The target is a DUF3299 domain-containing protein from Gammaproteobacteria.

Target sequence: MKLFSLCFALCFSALSFAQAPKEIFWEDLIPQGHVQISNQDAASHDGADQNWVQPDLDAPVVTALDGQSVSLPGFVVPLEGDSEVITEFLLVPYFGACIHVPPPPPNQIVHVKIKNGVPIESLYDAITVTGIIKVETWSGELAQTGYTMQAVGVAPFEL

Starting minibinder sequence: SFEEAEERMRKDVEEAGMDADEVFEILEENKGGKLFEYLVMLYMRMKNKKRFIKILRMVIKRLKQ

In silico complex, binder last:
């Protein structure tokens, strides 16, 4: 009886590692040594001008991230919803990207699908999205992304 | 322009069967008018106005609860 319980505990320890998503940030989506257009420089222009262009469409991606379980903080740009929640959105590094100012480079945007949805109150506040990230180009009417994510959860972003 | 987008958004809201005066009042009362500004800008960026109206219905339904 006691020996069986010990083996059962060891199996649970192995599964615990697989359930811990890697905490990443927007800098982790840029390959080392790549010179990236600053998100702050991109955010300096209002969206009313005729230079509404997504920069750096060839921005490189970090291929090692493909298929990893991650958590990534950012802001929501809604694309699609179901009843009372947003189920498809762009995750962006700063408020107003794709809305008030042009989209960031594709390696600084993630296309996210989440079946259970994000409450509409999250449009203004940063959230942390947890899920499986893929190195995969997505193109939509608002932007091109170099990453997609099948999210399993969201939480308020807290320092 | 923002004002032109606001007027087109108002027309699309009316055509979708919502009371645009009520919708705009609810949005302007939230976050000191920041929600209204955000949604007018989103309206300008989304070419698919049916998708925009769907998102707007969800926002309004939530805020009325």

All structures and effects on binding described here come from computational prediction, and none has been measured.

## Variant 1: N48Y

Asn48 sits in a binder loop, where its backbone hydrogen-bonds to the target's Glu141. Predicted affinity for the N48Y variant goes down, so the starting design remains the current lead.

Tyr48 keeps the backbone bond and rests against Glu141. Farther away, however, binder Arg62 loses the target's Ile120, and binder Gln65 loses its hydrogen bond to the target's Glu84. The ring may shift the binder enough to cost more than it adds.

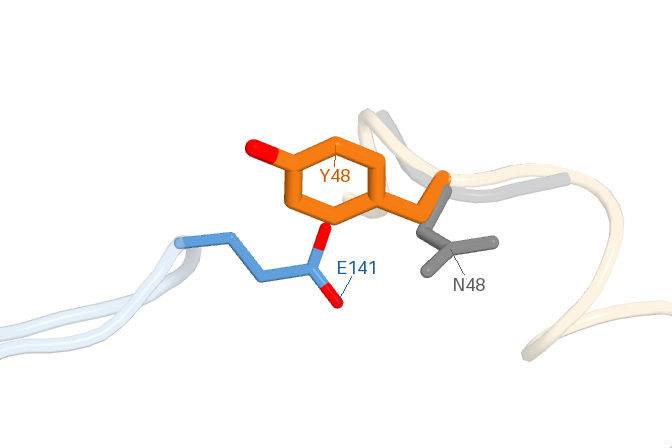
N48Y beside target Glu141, with the old side chain in gray, the new one in orange and target residues in blue. Dashes in these pictures mark polar contacts in a single prediction; a bond that most other predictions lack is treated as absent in the text.

## Variant 2: R62T

Arg62, on binder helix 4, lies against the target's Ile120 and Glu121 and forms a salt bridge with the latter. Compared with the current lead, R62T is computed to be negative for binding.

The variant has no reliable placement on the target. Threonine is probably too short to reach these neighbors, and its β-branched shape is a poor fit for a helix.

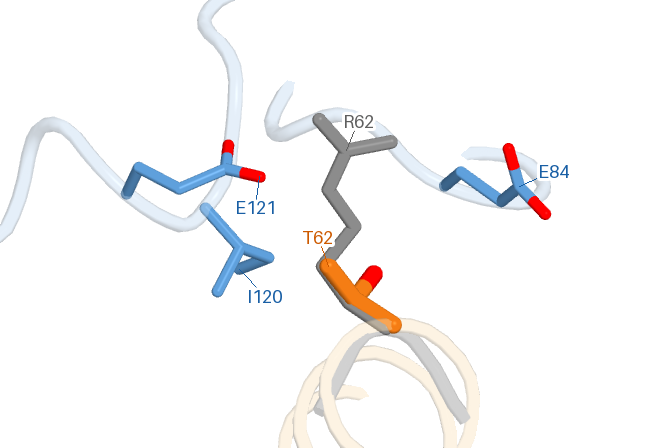
R62T with target Glu84, Ile120 and Glu121.

## Variant 3: R45E

Arg45, on binder helix 3, leans on the target's Trp52 and hydrogen-bonds to the backbone of Ile99. When R45E is applied, contact with the target should weaken sharply.

No dependable bound arrangement emerges. Arginine can donate hydrogen bonds to a backbone carbonyl and lay its positive charge against an aromatic ring. Glutamate does neither, which may explain the loss.

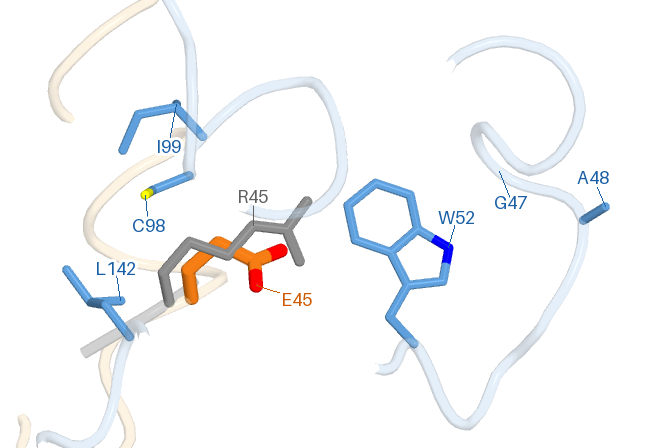
R45E with target Trp52, Cys98, Ile99 and nearby residues.

## Variant 4: M58I

Met58, on binder helix 4, touches Gly81, Ser83 and Val85 of the target. The model predicts improved binding for M58I, and this variant becomes the current lead.

Ile58 keeps Gly81 and Val85, leaves Ser83, and adds Asp82, Glu84 and Ile86. Binder Gln65 loses its hydrogen bond to Glu84. A compact, branched hydrophobic side chain seems to nest in this target loop better than flexible methionine does.

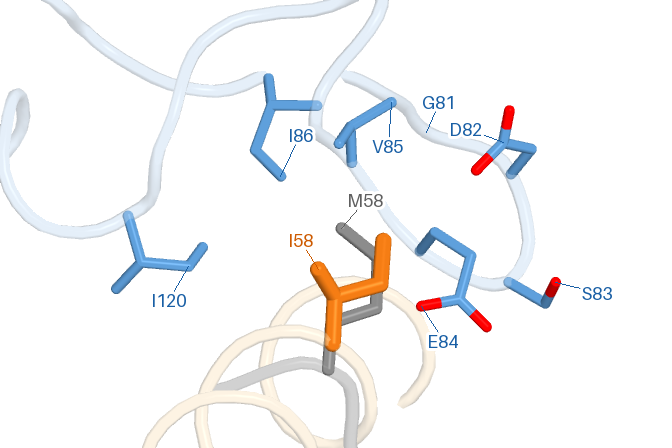
M58I with the target stretch from Gly81 to Ile86, and Ile120.

## Variant 5: R62Y

In the current lead, binder Arg62 touches the target's Ile120 but no longer pairs with Glu121. In the R62Y variant, predicted recognition of the target is about equal to that of the lead, which keeps arginine.

Tyr62 maintains the Ile120 contact and hydrogen-bonds to Glu121. Taken with the threonine result, this suggests that reach matters more here than positive charge.

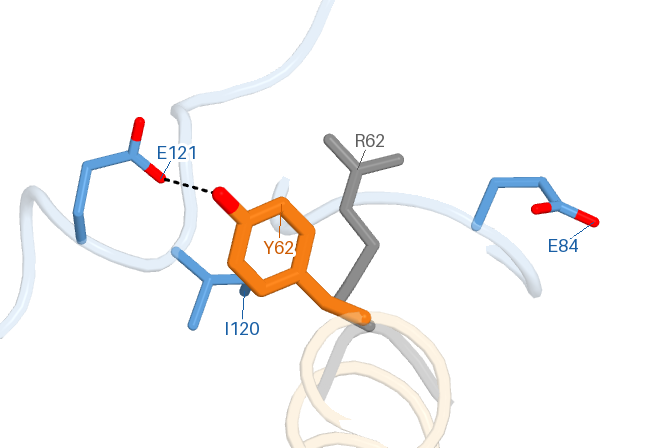
R62Y with target Glu84, Ile120 and Glu121.

## Variant 6: K61N

Lys61, on binder helix 4, forms a salt bridge with the target's Glu84. Predicted affinity for the K61N variant stays about the same, and the substitution is not carried forward.

Asn61 only grazes the target's Ser83, which binder Ile58 now also touches. The lost salt bridge may be worth little, as is common when water competes for both charges.

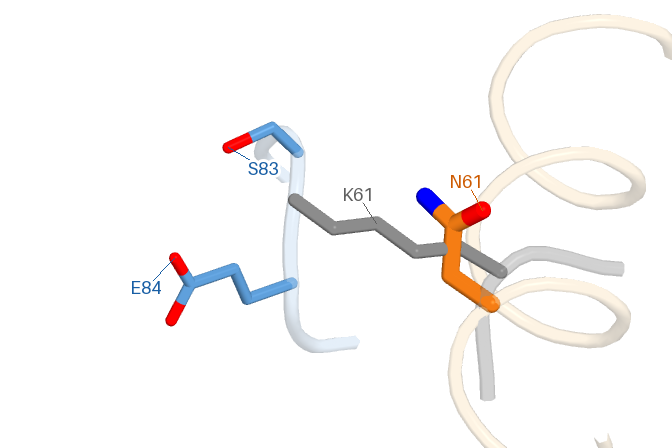
K61N with target Ser83 and Glu84.

## Variant 7: I58F

Binder Ile58 contacts the target loop at Gly81, Asp82, Glu84, Val85 and Ile86. Against the current lead, the computed outcome of I58F is negative for binding, so isoleucine stays.

Phe58 leaves Gly81 and Asp82 and extends to Ser83, Pro119 and Ile120. Binder Ile55 trades the target's Leu79 and Ile86 for Glu80, and binder Arg62 loses Ile120, although Lys61 gains Ser83. The ring appears too bulky, making its own contacts at the expense of its neighbors' hydrophobic ones.

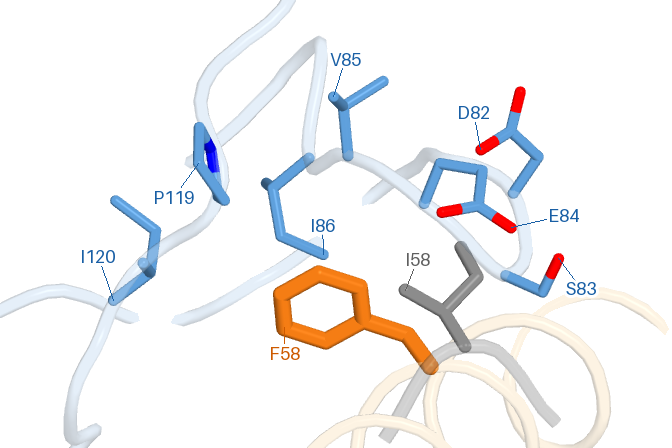
I58F with target Asp82 through Ile86, Pro119 and Ile120.

## Variant 8: K61E

This substitution reverses the charge of binder Lys61, the salt-bridge partner of the target's Glu84. When K61E is applied, contact with the target should persist largely unchanged. The current lead is retained.

Glu61 finds no lasting partner, and binder Glu37 loses touch with the target's His100. Since both neutral and negative replacements are tolerated, position 61 probably lies at the rim, where a side chain can turn toward solvent.

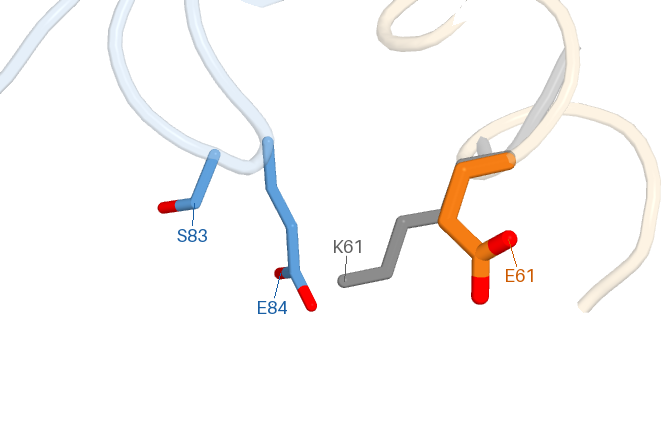
K61E with target Ser83 and Glu84.

## Variant 9: I55K

Ile55, on binder helix 4, rests on the target's Pro78, Leu79 and Ile86. The model predicts severely impaired binding for I55K.

The binder can no longer be positioned with any certainty. These target residues form a nonpolar patch, and burying a lysine charge against it would probably be costly.

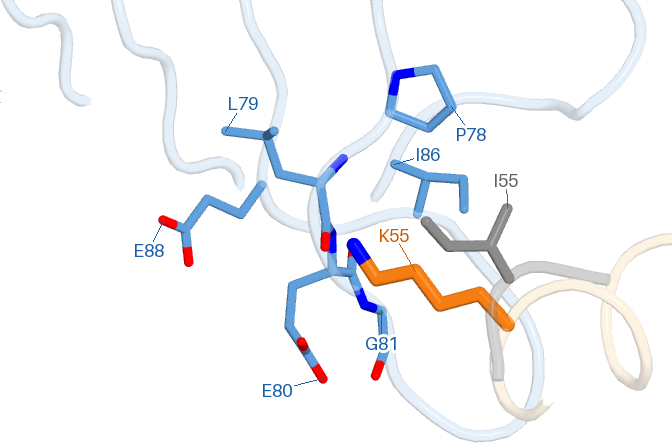
I55K, superimposed on the earlier design's pose, with target Pro78, Leu79, Ile86 and nearby residues.

## Variant 10: R45F

Here an aromatic ring replaces binder Arg45, which touches the target's Trp52 and bonds to the Ile99 backbone. In the R45F variant, predicted recognition of the target is far poorer than in the current lead.

The model settles on no clear complex. Phenylalanine could in principle stack with tryptophan, but its side chain cannot donate a hydrogen bond, so a large flat group alone seems insufficient.

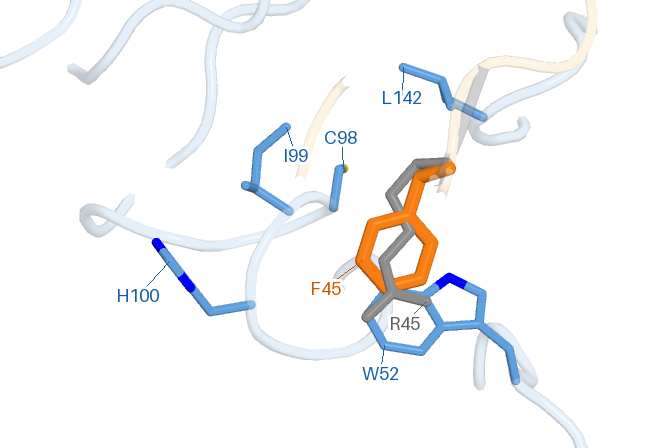
R45F, superimposed on the earlier design's pose, with target Trp52, Cys98, Ile99, His100 and Leu142.

## Variant 11: R45D

Aspartate now takes the place of binder Arg45, next to the target's Trp52 and Ile99 backbone. Predicted affinity for the R45D variant drops steeply.

How this variant would sit on the target is uncertain. Aspartate shares glutamate's negative charge and is shorter still, so it is unlikely to supply either of arginine's interactions.

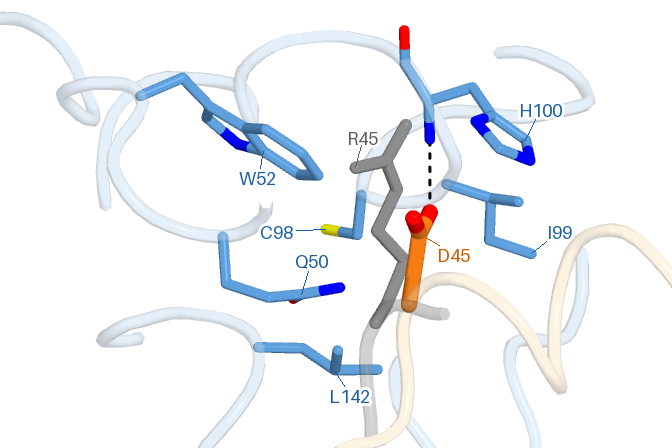
R45D with target Trp52, Cys98, Ile99 and nearby residues.

## Variant 12: Y38W

Tyr38, on binder helix 3, contacts the target's Phe95 and Ile99 and hydrogen-bonds to the backbone of Val76. Compared with the current lead, Y38W is computed to be positive for binding. The new lead carries both M58I and Y38W.

Trp38 gives up the hydrogen bond but keeps Phe95 and Ile99 and adds Pro78, Leu123 and Tyr124. Binder Arg45 also settles against Ile99, while binder Glu37 loses His100. The larger indole probably fills this hydrophobic site more completely, outweighing the lost polar contact.

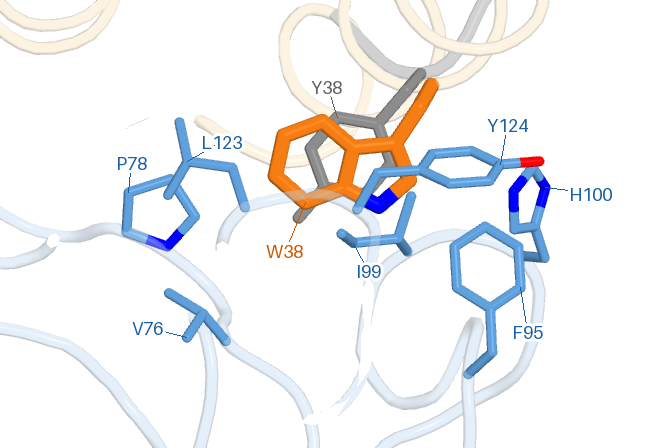
Y38W with target Val76, Pro78, Phe95, Ile99, His100, Leu123 and Tyr124.

## Variant 13: M41F

Met41, on binder helix 3, touches the target's His100 in the current lead. When M41F is applied, contact with the target should stay much as it is, and methionine is kept.

Phe41 touches the same histidine and gains no other partner. Extra hydrophobic bulk presumably helps only where there is more target surface to cover.

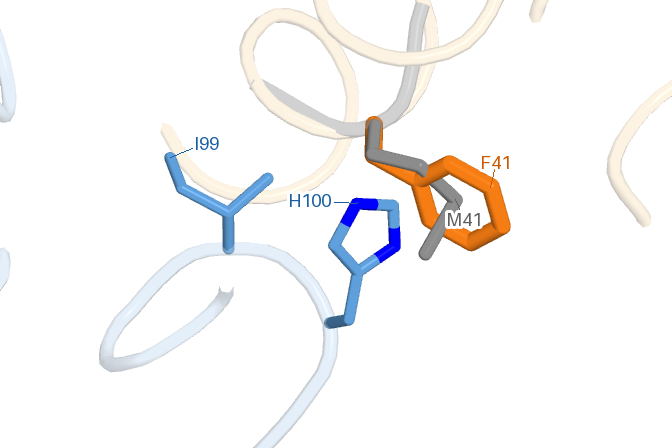
M41F with target Ile99 and His100.

## Variant 14: R45Q

Binder Arg45 now rests on both Trp52 and Ile99 of the target and still bonds to the Ile99 backbone. The model predicts greatly impaired binding for R45Q.

No trustworthy binding mode appears. Glutamine is neutral and can donate hydrogen bonds, so an unwelcome negative charge cannot be the whole story at this position. Arginine's length, positive charge or both are probably needed.

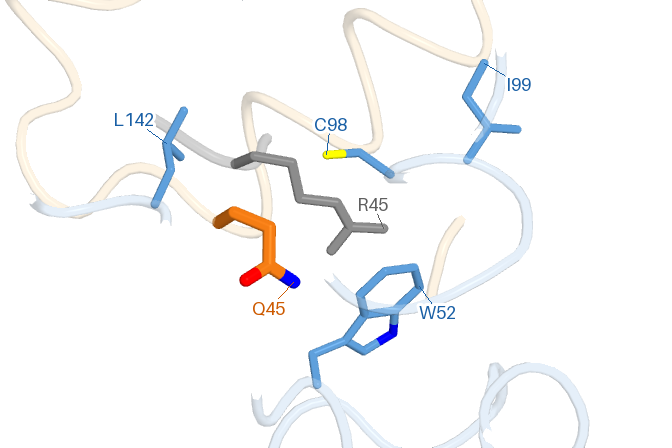
R45Q with target Trp52, Cys98, Ile99 and Leu142.

## Variant 15: R45D with Trp38

Aspartate again replaces binder Arg45 beside the target's Trp52 and Ile99, this time with Trp38 in the binder. In this variant, predicted recognition of the target is much poorer than in the current lead.

The bound position is again unresolved. The added packing at position 38 apparently cannot compensate for losing arginine.

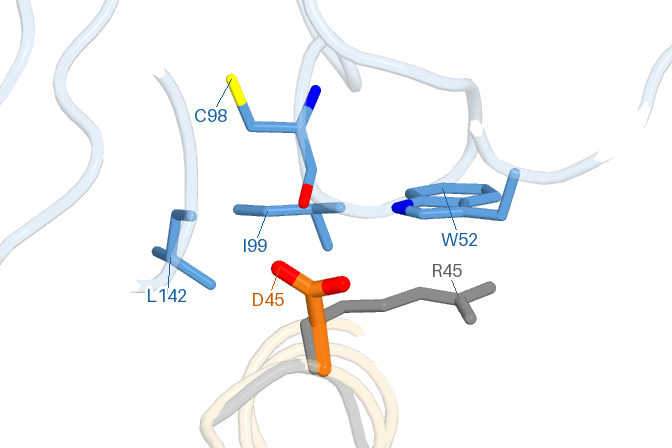
R45D, superimposed on the earlier design's pose, with target Trp52, Cys98, Ile99 and Leu142.

## Variant 16: R45N

This substitution puts a short amide where binder Arg45 meets the target's Trp52 and Ile99. Predicted affinity for the R45N variant falls a long way, and arginine stays.

The model gives no convincing placement. Acidic, aromatic and amide replacements all fare alike, suggesting that the site depends on arginine's combination of reach, charge and hydrogen-bond donation.

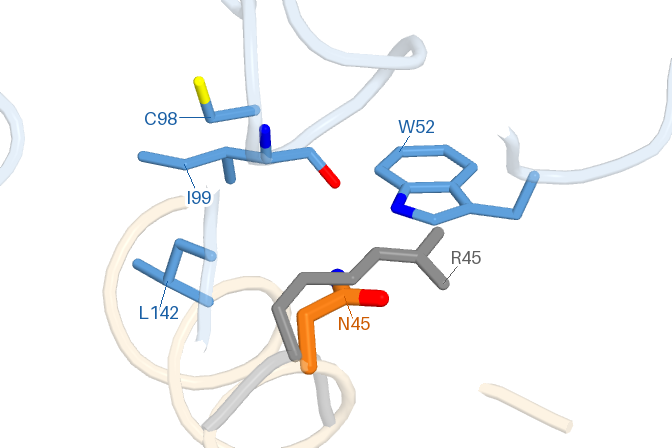
R45N, superimposed on the earlier design's pose, with target Trp52, Cys98, Ile99 and Leu142.

## Variant 17: R51A

Arg51, on binder helix 4, lies against the target's Leu79 and forms a salt bridge with Glu141. Against the current lead, the computed outcome of R51A is strongly negative for binding.

The variant lacks a well-defined position on the target. Alanine removes both a long side chain and a positive charge near the acidic Glu80 and Glu141. Either loss could matter, and this substitution cannot separate them.

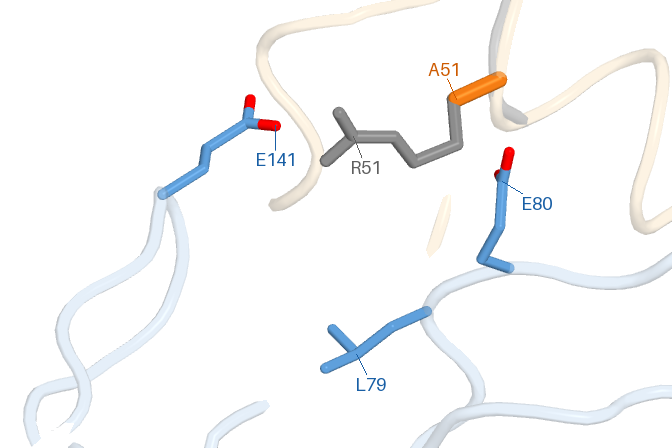
R51A, superimposed on the earlier design's pose, with target Leu79, Glu80 and Glu141.

## Variant 18: M46Y

Met46, in the binder loop after helix 3, touches the target's Leu142. When M46Y is applied, contact with the target should strengthen. The substitution joins M58I and Y38W in the current lead.

Tyr46 keeps Leu142, adds Glu141 and hydrogen-bonds to the backbone of Pro78, while binder Arg51 loses Leu79. Tyrosine probably suits this spot because its ring can rest on one target segment while its hydroxyl reaches another.

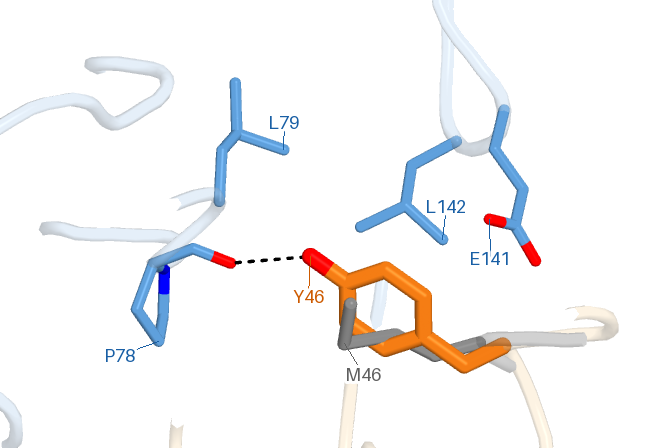
M46Y with target Pro78, Leu79, Glu141 and Leu142.

## Variant 19: K31F

Lys31, in a binder loop, forms a salt bridge with the target's Asp125. The model predicts heavily impaired binding for K31F, so lysine is retained.

No reliable complex is obtained. Phenylalanine cannot pair with aspartate, and its bulk may also disturb the binder loop. The contacts alone do not explain why this salt bridge would matter so much more than that of Lys61.

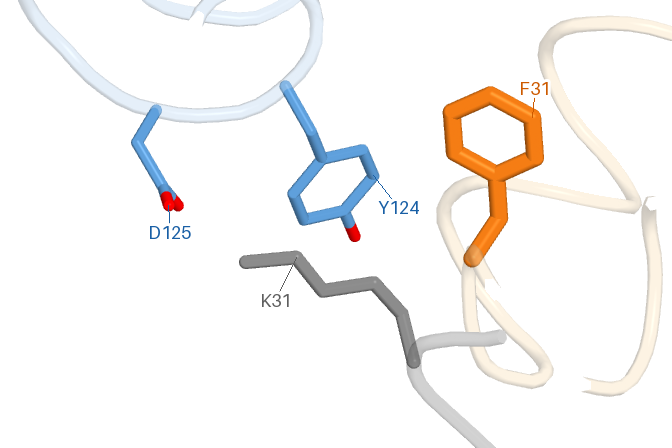
K31F, superimposed on the earlier design's pose, with target Tyr124 and Asp125.

## What the target wants from a binder

The best design overall carries Y38W, M46Y and M58I. It is predicted to bind far better than the starting design, with a confidently modelled interface.

Final sequence: SFEEAEERMRKDVEEAGMDADEVFEILEENKGGKLFEWLVMLYMRYKNKKRFIKILRIVIKRLKQ

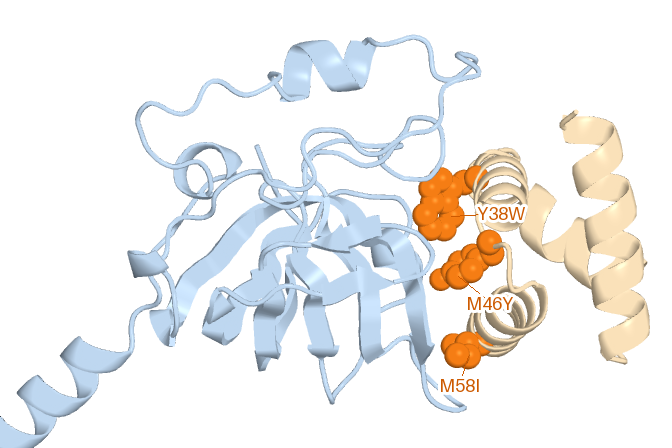
The final complex, with the target in pale blue, the binder in pale orange and side chains that differ from the start as orange spheres.

The predictions favor a hydrophobic center with side chains sized to their sites. At binder position 38, tryptophan spans the target's Pro78, Phe95, Ile99, Leu123 and Tyr124, with binder Leu42 packed alongside. Position 55 favors a nonpolar residue against the target's Pro78, Leu79 and Ile86, and position 58 favors compact isoleucine in the loop near Val85. At position 46, tyrosine combines packing on the target's Leu142 with a hydrogen bond to the Pro78 backbone.

Around this center, the predictions favor keeping specific positive residues in the binder. Arg45 meets the target's Trp52 and Ile99 backbone, and none of its tested replacements is tolerated. Arg51, which pairs with the target's Glu80 in the final design, and Lys31, which pairs with Asp125, also appear important, though each was tested with only one substitution. There is more freedom at binder position 41, which accepts methionine or phenylalanine, and at 61, where charge matters little. Position 62 accepts arginine or tyrosine, both long enough to reach the target's Ile120.

The modelled results argue against replacing binder Arg45, stripping the basic side chains from 31 or 51, burying a charge at 55, or shortening 62 to threonine. They also disfavor the aromatic rings tried at 48 and 58, which make new local contacts while the binder loses others elsewhere.